Minibinder design against a bacterial MarR family transcriptional regulator

The binder covers a mostly helical surface of this bacterial MarR family DNA-binding regulator. On one side, a helix ends in a glycine-containing loop; on the other lies a helix rich in arginine and histidine. The 73-residue binder meets this surface with two helices.

Target sequence: MSGKPLSPQELRIWHAFKMMGEDVLERVGRDISDATGLSGADFGVLSRLADLGKGQMRQQVLAQSLGWDKSRLSHHLTRMQQRQLIERQEADQRVVLVVLTKQGKAKLDAARPIHAESIRRNLLARLSQQQIETIVRVSNLLGEDV

Starting binder: SKDAAIRSGFGRILEKLDKAYDAFFEAVLEAGLEDSEEFKEIDKLFSKMFKIYWRIFDKFEALEEAEEAAEEQ

Co-folded model of the target and the binder:
Amino acid sequence: MSGKPLSPQELRIWHAFKMMGEDVLERVGRDISDATGLSGADFGVLSRLADLGKGQMRQQVLAQSLGWDKSRLSHHLTRMQQRQLIERQEADQRVVLVVLTKQGKAKLDAARPIHAESIRRNLLARLSQQQIETIVRVSNLLGEDV
Amino acid sequence: SKDAAIRSGFGRILEKLDKAYDAFFEAVLEAGLEDSEEFKEIDKLFSKMFKIYWRIFDKFEALEEAEEAAEEQ
């Protein structure tokens, strides 16, 4: 069990799992970017600011929510700020506050129906109810600590 | 419309640039080059490209919206 290579059958299962997630996420991200210019990563930042932060979040908390490296988020936010989607404010004691702008909110609002429709078209409409329920059960199982 | 097709194409470019930056950043971290002048130089070029492509996207999005408003009248 050690360091043995995966069997051909194990590799096929891994590939199917990886492709399923990558293909769907890529299609959803593409639909958003084609319509709004936002990347999937941009959408992830904006939606968290709006939904979890009520328009603003500490940068460290935002990184934790996204599961991103702190430096990666900082550089991504610089690019978003240059596009006027967010602002950053230095609060007391080196705390950086990330703030959703009016323009960022408008772009997010335009993206939400596209996001929902893309998920329906590229994922939900292609699966039976039982398959959808299985995805949720597998997701819960794999999210448990080992 | 032609403006919608152009807008969509630049949206696609912006997504690809975002993915390319992620790959670049990952490689920089693996190499331990995050404080290098090369990283800083390429990071600035990416930022400039993002800003320019975003500006073009906005221009054609606005033209597309104006066309749609005129057609509804």

All structures and binding effects here come from computation rather than measurement. Each mutant is compared with the parent, the best design so far, and all mutations are in the binder.

Mutant 1. Arg7Ile with Lys19His gives a large predicted loss. In the parent's first helix, Arg7 hydrogen-bonds to the backbone of target Asp34 and lies against Ala35, while Lys19 grazes target Glu26. Isoleucine cannot make that bond, a possible cause, but the mutant has no reliable modelled placement to inspect.

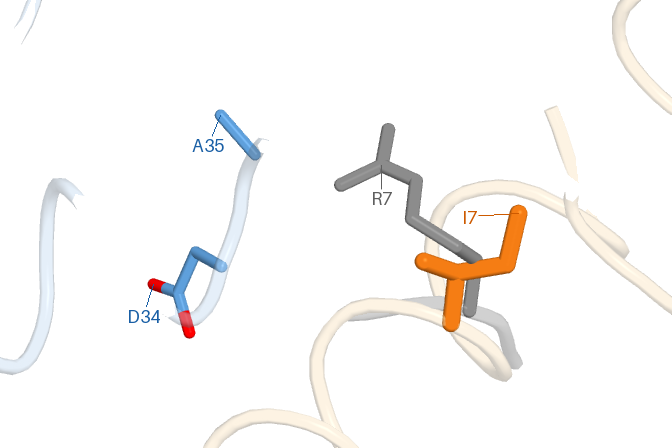
Arg7Ile near target Asp34 and Ala35, with the old side chain gray, the new one orange and target residues blue. In every panel, a dashed line is a polar contact in that particular model; the description keeps to bonds found in a majority of the models.

Mutant 2. With Glu15Gln and Ser47Asn, predicted affinity increases. Position 15 rests on target Ser33 as before, now without a charge. On the second helix, Ser47 only brushes target Arg79 and Gln82, whereas the longer Asn47 settles against Gln82. Either change could be responsible, and both are kept.

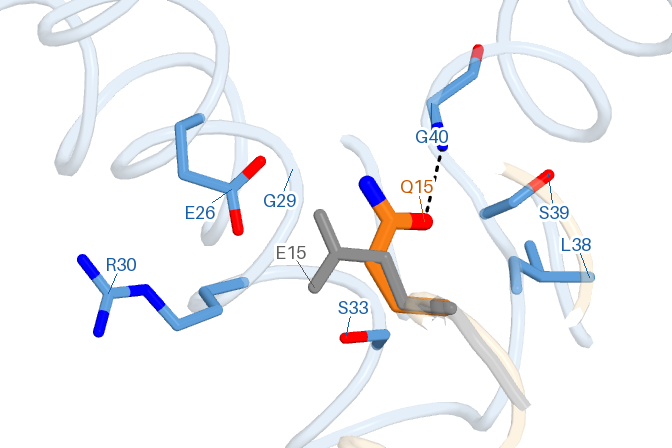
Glu15Gln with target Glu26, Arg30, Ser33 and Ser39.

Mutant 3. Asp18Gln plus Glu26Lys is much less likely to bind, by the model. Asp18 hydrogen-bonds to target Ser39 and forms a salt bridge with Arg79; the binder's Glu26 has no stable contact. The mutant cannot be placed with confidence. Removing two acids opposite a basic surface may be the cost.

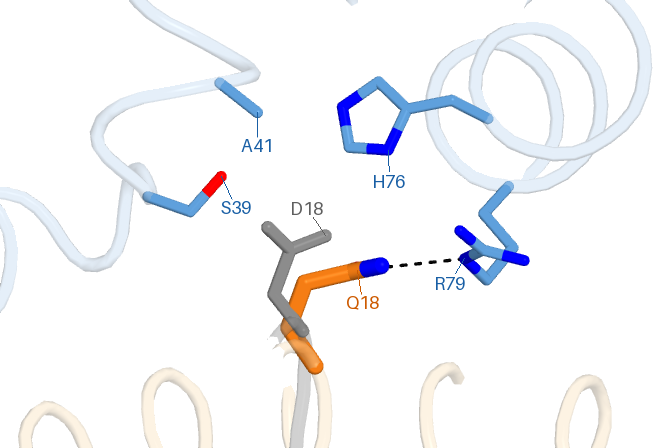
Asp18Gln with target Ser39, His76 and Arg79.

Mutant 4. Ile42Lys with Asp43Glu is superior by the score and becomes the parent. Position 42 makes no steady contact either way. Asp43 scarcely reaches target His75, but Glu43, one carbon longer, lies against it and forms a hydrogen bond. Binder Phe46 also meets target Arg79 as Phe50 shifts to Arg83. The extra reach may help, though it is not tested alone.

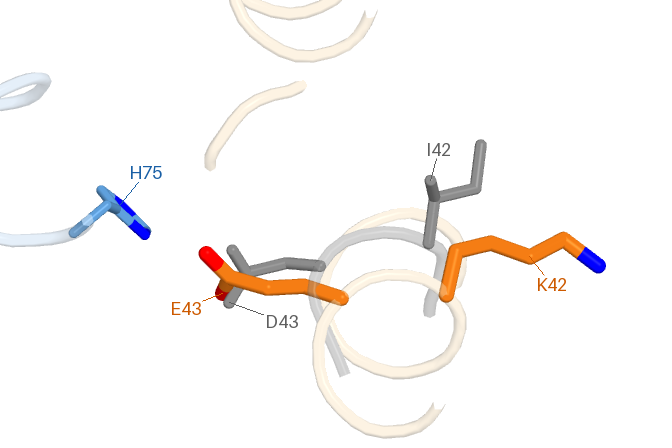
Asp43Glu and Ile42Lys with target His75.

Mutant 5. Arg12Phe leaves predicted affinity about the same, and the parent stays. Arg12 bridges to target Asp34 but sits near the like charge of Arg30. Phenylalanine keeps the packing on Arg30 and gives up both charge interactions, which may cancel.

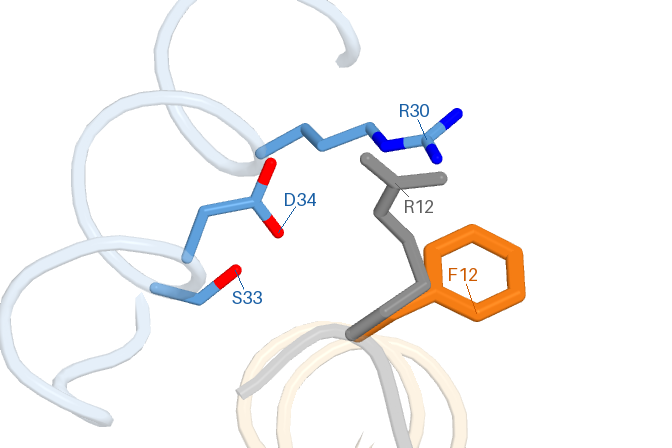
Arg12Phe with target Arg30, Ser33 and Asp34.

Mutant 6. For Lys19Asn with Phe57Tyr, predicted affinity decreases sharply. In the parent, Lys19 pairs with target Glu26, and Phe57 covers target Ala35, Thr36 and Gly37. A lost salt bridge or a crowded ring could explain it, but the model finds no dependable binding arrangement.

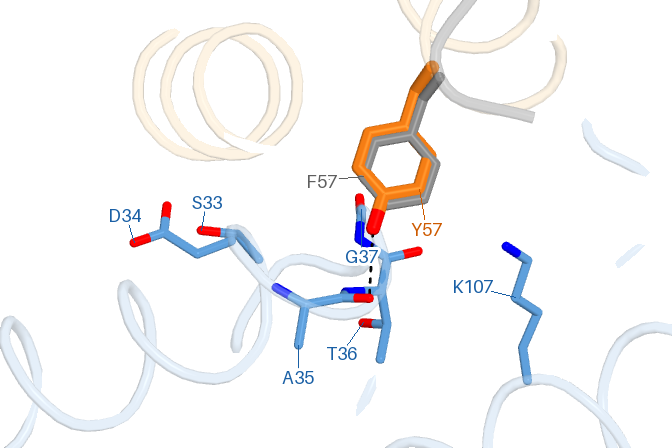
Phe57Tyr with target Ala35, Thr36, Gly37 and Lys107.

Mutant 7. Gln15Phe and Leu29Gln bring a predicted gain, and both carry forward. Gln15 touches target Arg30 and Ser33; the phenyl ring spreads over Glu26 and Gly29 too, and its backbone bonds to Ser33. Gln29 hydrogen-bonds to target Asp69, where leucine had no lasting contact. These additions, and a new bond from binder Tyr21 to target Arg79, seem to outweigh the loss of binder Asp18's bond to Ser39 and Asp22's bridge to Arg72.

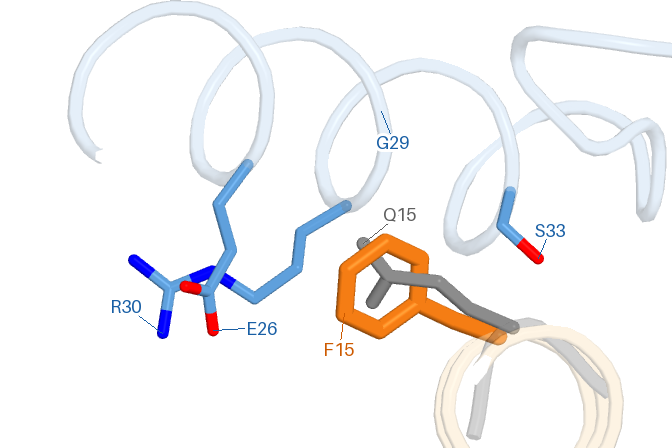
Gln15Phe with target Glu26, Gly29, Arg30 and Ser33.

Mutant 8. Arg7Val with Gly11Phe is far inferior by the score. The parent's Arg7 bonds to the backbone of target Asp34, and Gly11 comes close enough for its backbone to bond to Ser33. Valine cannot replace the arginine's bond, and a ring at 11 may hold the helices apart. The mutant's placement is too uncertain to check either idea.

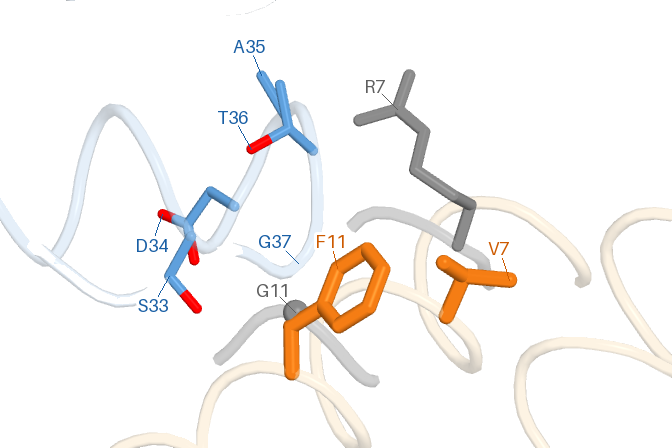
Gly11Phe and Arg7Val with target Ser33 through Gly37.

Mutant 9. Phe50Ile with Glu61Tyr makes no appreciable predicted difference and is not kept. Packing at 50 moves from target Arg79 to Arg83. Tyr61 gives up the salt bridge to target Lys107 and only skims Ala35, Lys107 and Ala110, suggesting that this bridge is dispensable.

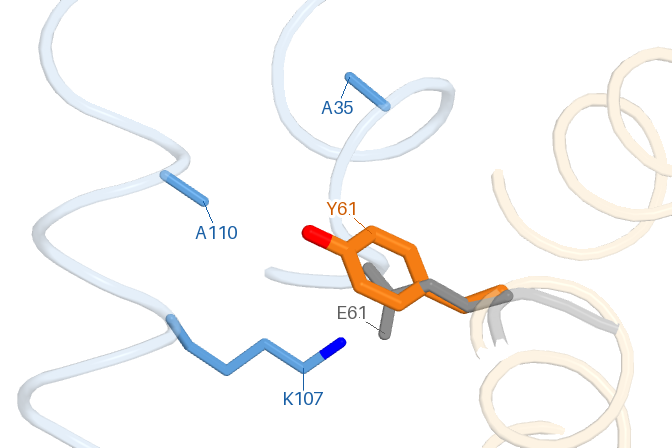
Glu61Tyr with target Ala35, Lys107 and Ala110.

Mutant 10. A large predicted loss follows Phe25Tyr with Phe57Trp. Tyr25 still lies on target Arg72 and His75 and now hydrogen-bonds to Ser71. Trp57 covers the same target residues as phenylalanine, Ala35 through Gly37, while binder Arg7 switches its backbone partner from Asp34 to Ala35. These contacts hardly explain the drop; the larger rings may fit less well.

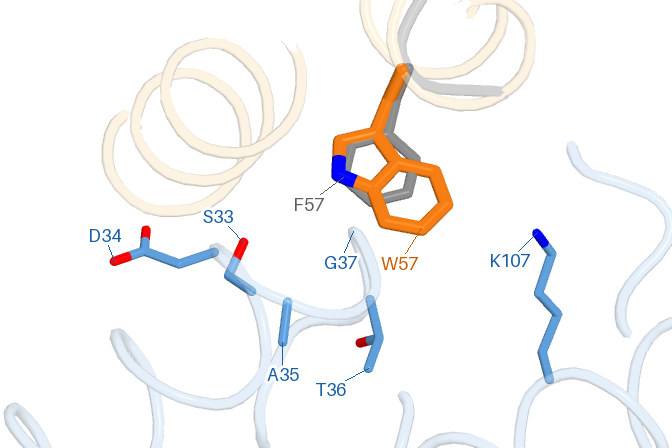
Phe57Trp with target Ala35, Thr36, Gly37 and Lys107.

Mutant 11. With Phe50Arg and Glu61Gln, the binder is far less likely to bind, by the model. Arg50 trades packing on target Arg79 for a bond to the Gly37 backbone and a salt bridge with Asp42, but sits beside positive Arg83. Binder Asp18 also ends up near target Asp42, and Gln61 holds target Lys107 by a hydrogen bond instead of a salt bridge. The two like-charge pairs are plausible causes.

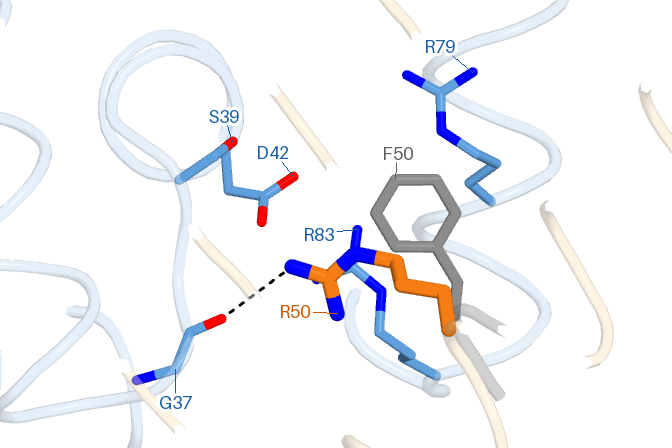
Phe50Arg with target Gly37, Asp42, Arg79 and Arg83.

Mutant 12. Asp58Leu increases predicted affinity and is carried forward. Asp58 forms a salt bridge with target Lys107, which leucine only grazes, so the contacts do not explain the gain. Leucine favors helices more than aspartate does and may steady the second helix.

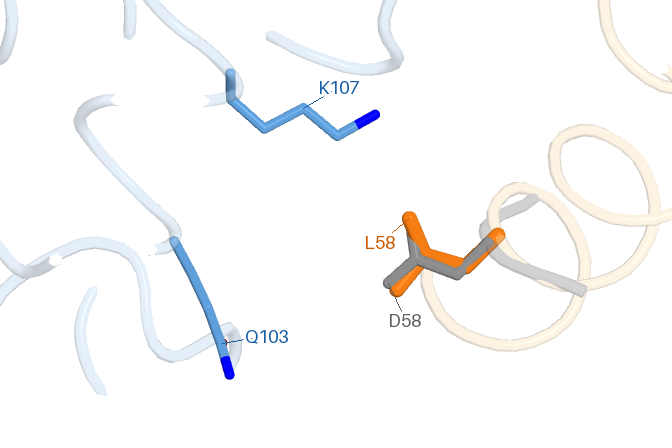
Asp58Leu with target Gln103 and Lys107.

Mutant 13. Phe25Trp with Asn47Lys is inferior by the score. Trp25 meets the same target residues as phenylalanine: Ser71, Arg72 and His75. Lys47 leaves target Arg79 for Gln82, and Arg79 exchanges its bond with binder Tyr21 for a bridge with Asp18. Either the bulkier ring or the added positive charge may be unwelcome.

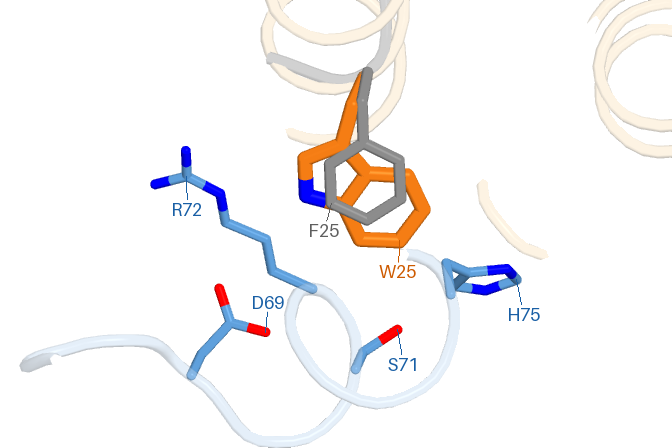
Phe25Trp with target Asp69, Ser71, Arg72 and His75.

Mutant 14. Glu43Asp with Glu61Asn is level with the parent by the score and is dropped. The shorter side chains lose the hydrogen bond to target His75 and the bridge to Lys107, respectively. Binder Asp22 regains its bridge to target Arg72, which may compensate.

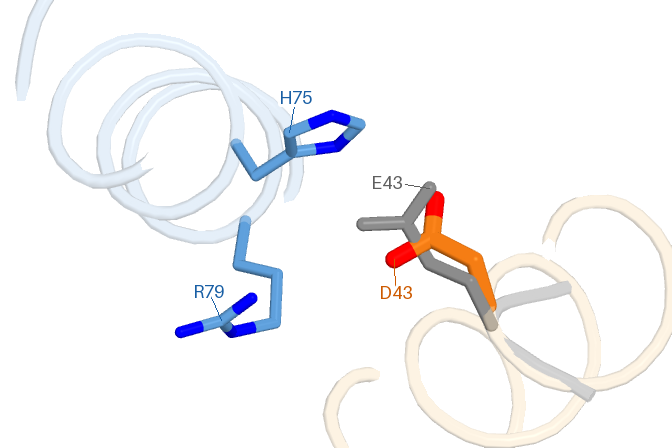
Glu43Asp with target His75 and Arg79.

Mutant 15. Predicted affinity holds roughly steady with Glu43Val and Phe50Gln, so the parent stands. Val43 cannot hydrogen-bond to target His75 and barely reaches it. Gln50 keeps the packing on target Arg79 and adds packing and a hydrogen bond with Arg83, perhaps an even trade.

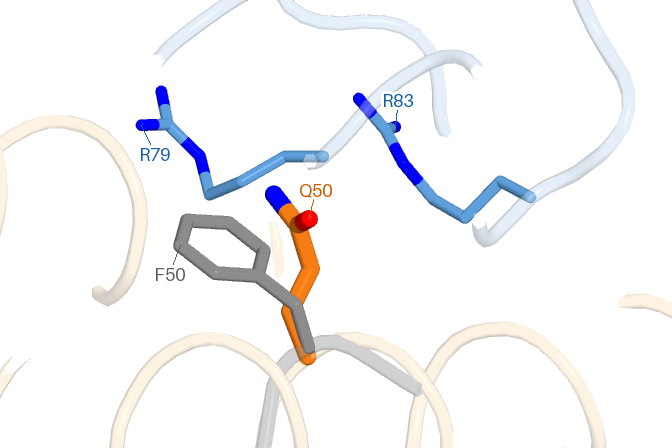
Phe50Gln with target Arg79 and Arg83.

Mutant 16. Tyr21Gln with Leu58Ala decreases predicted affinity greatly. Gln21 lies on and hydrogen-bonds to target Arg79, as tyrosine does, and Ala58 loses just a faint touch on target Lys107. The contacts say little here; the aromatic face against arginine, or the leucine's bulk, may matter.

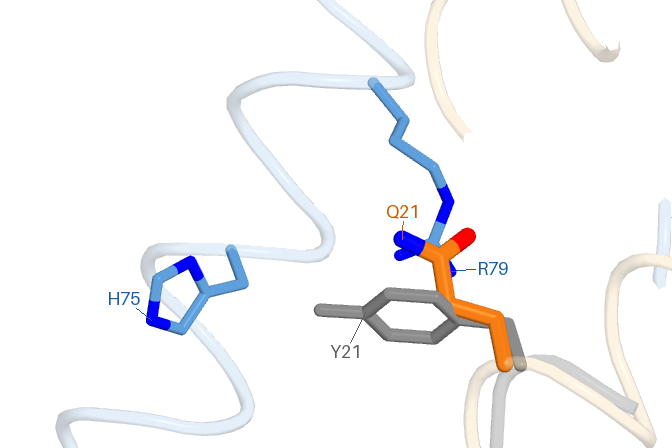
Tyr21Gln with target His75 and Arg79.

Mutant 17. Phe50Tyr with Lys51Leu yields a predicted gain, and both are kept. Position 50 moves from target Arg79 to Arg83, and position 51 from Gln82 to Arg83. Target Arg79 gains packing from binder Phe46 and a salt bridge with Glu43. Removing a positive charge near these arginines while covering their side chains probably helps, though neither mutation is isolated.

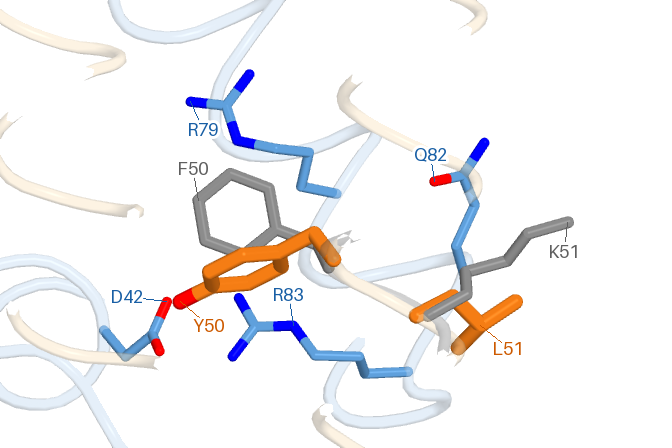
Phe50Tyr and Lys51Leu with target Asp42, Arg79, Gln82 and Arg83.

Mutant 17 is the best design overall, far superior to the start by the score, with a confidently modelled interface. It carries Glu15Phe, Leu29Gln, Ile42Lys, Asp43Glu, Ser47Asn, Phe50Tyr, Lys51Leu and Asp58Leu.

Final binder: SKDAAIRSGFGRILFKLDKAYDAFFEAVQEAGLEDSEEFKEKEKLFNKMYLIYWRIFLKFEALEEAEEAAEEQ

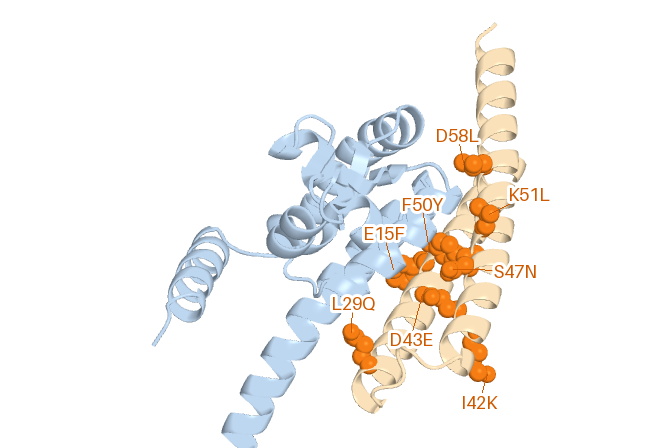
The final complex, with the target pale blue, the binder pale orange and side chains that differ from the start as orange spheres.

Along target Glu26 to Gly37, the predictions favor a close approach: binder Arg7 bonding to the backbone, a small Gly11, Phe15 lying along the helix and Lys19 pairing with Glu26. Phe57 and the untested Trp54 cover the target around Gly37.

Over target Arg72, His75, Arg79 and Arg83, they favor aromatic rings at binder positions 21 and 25, an uncharged residue at 50 and leucine at 51, with Asp18 retained and Gln29 reaching target Asp69. Glutamate at 43 makes useful-looking contacts but appears replaceable. Charge at 12 and 61 seems optional, and leucine is preferred to aspartate at 58.

The predictions argue against enlarging the side chains at 11, 25 or 57, shortening those at 7, 19 or 21, and adding positive charge near the target's arginines. These cautions all come from paired mutations, so the share of each position remains uncertain.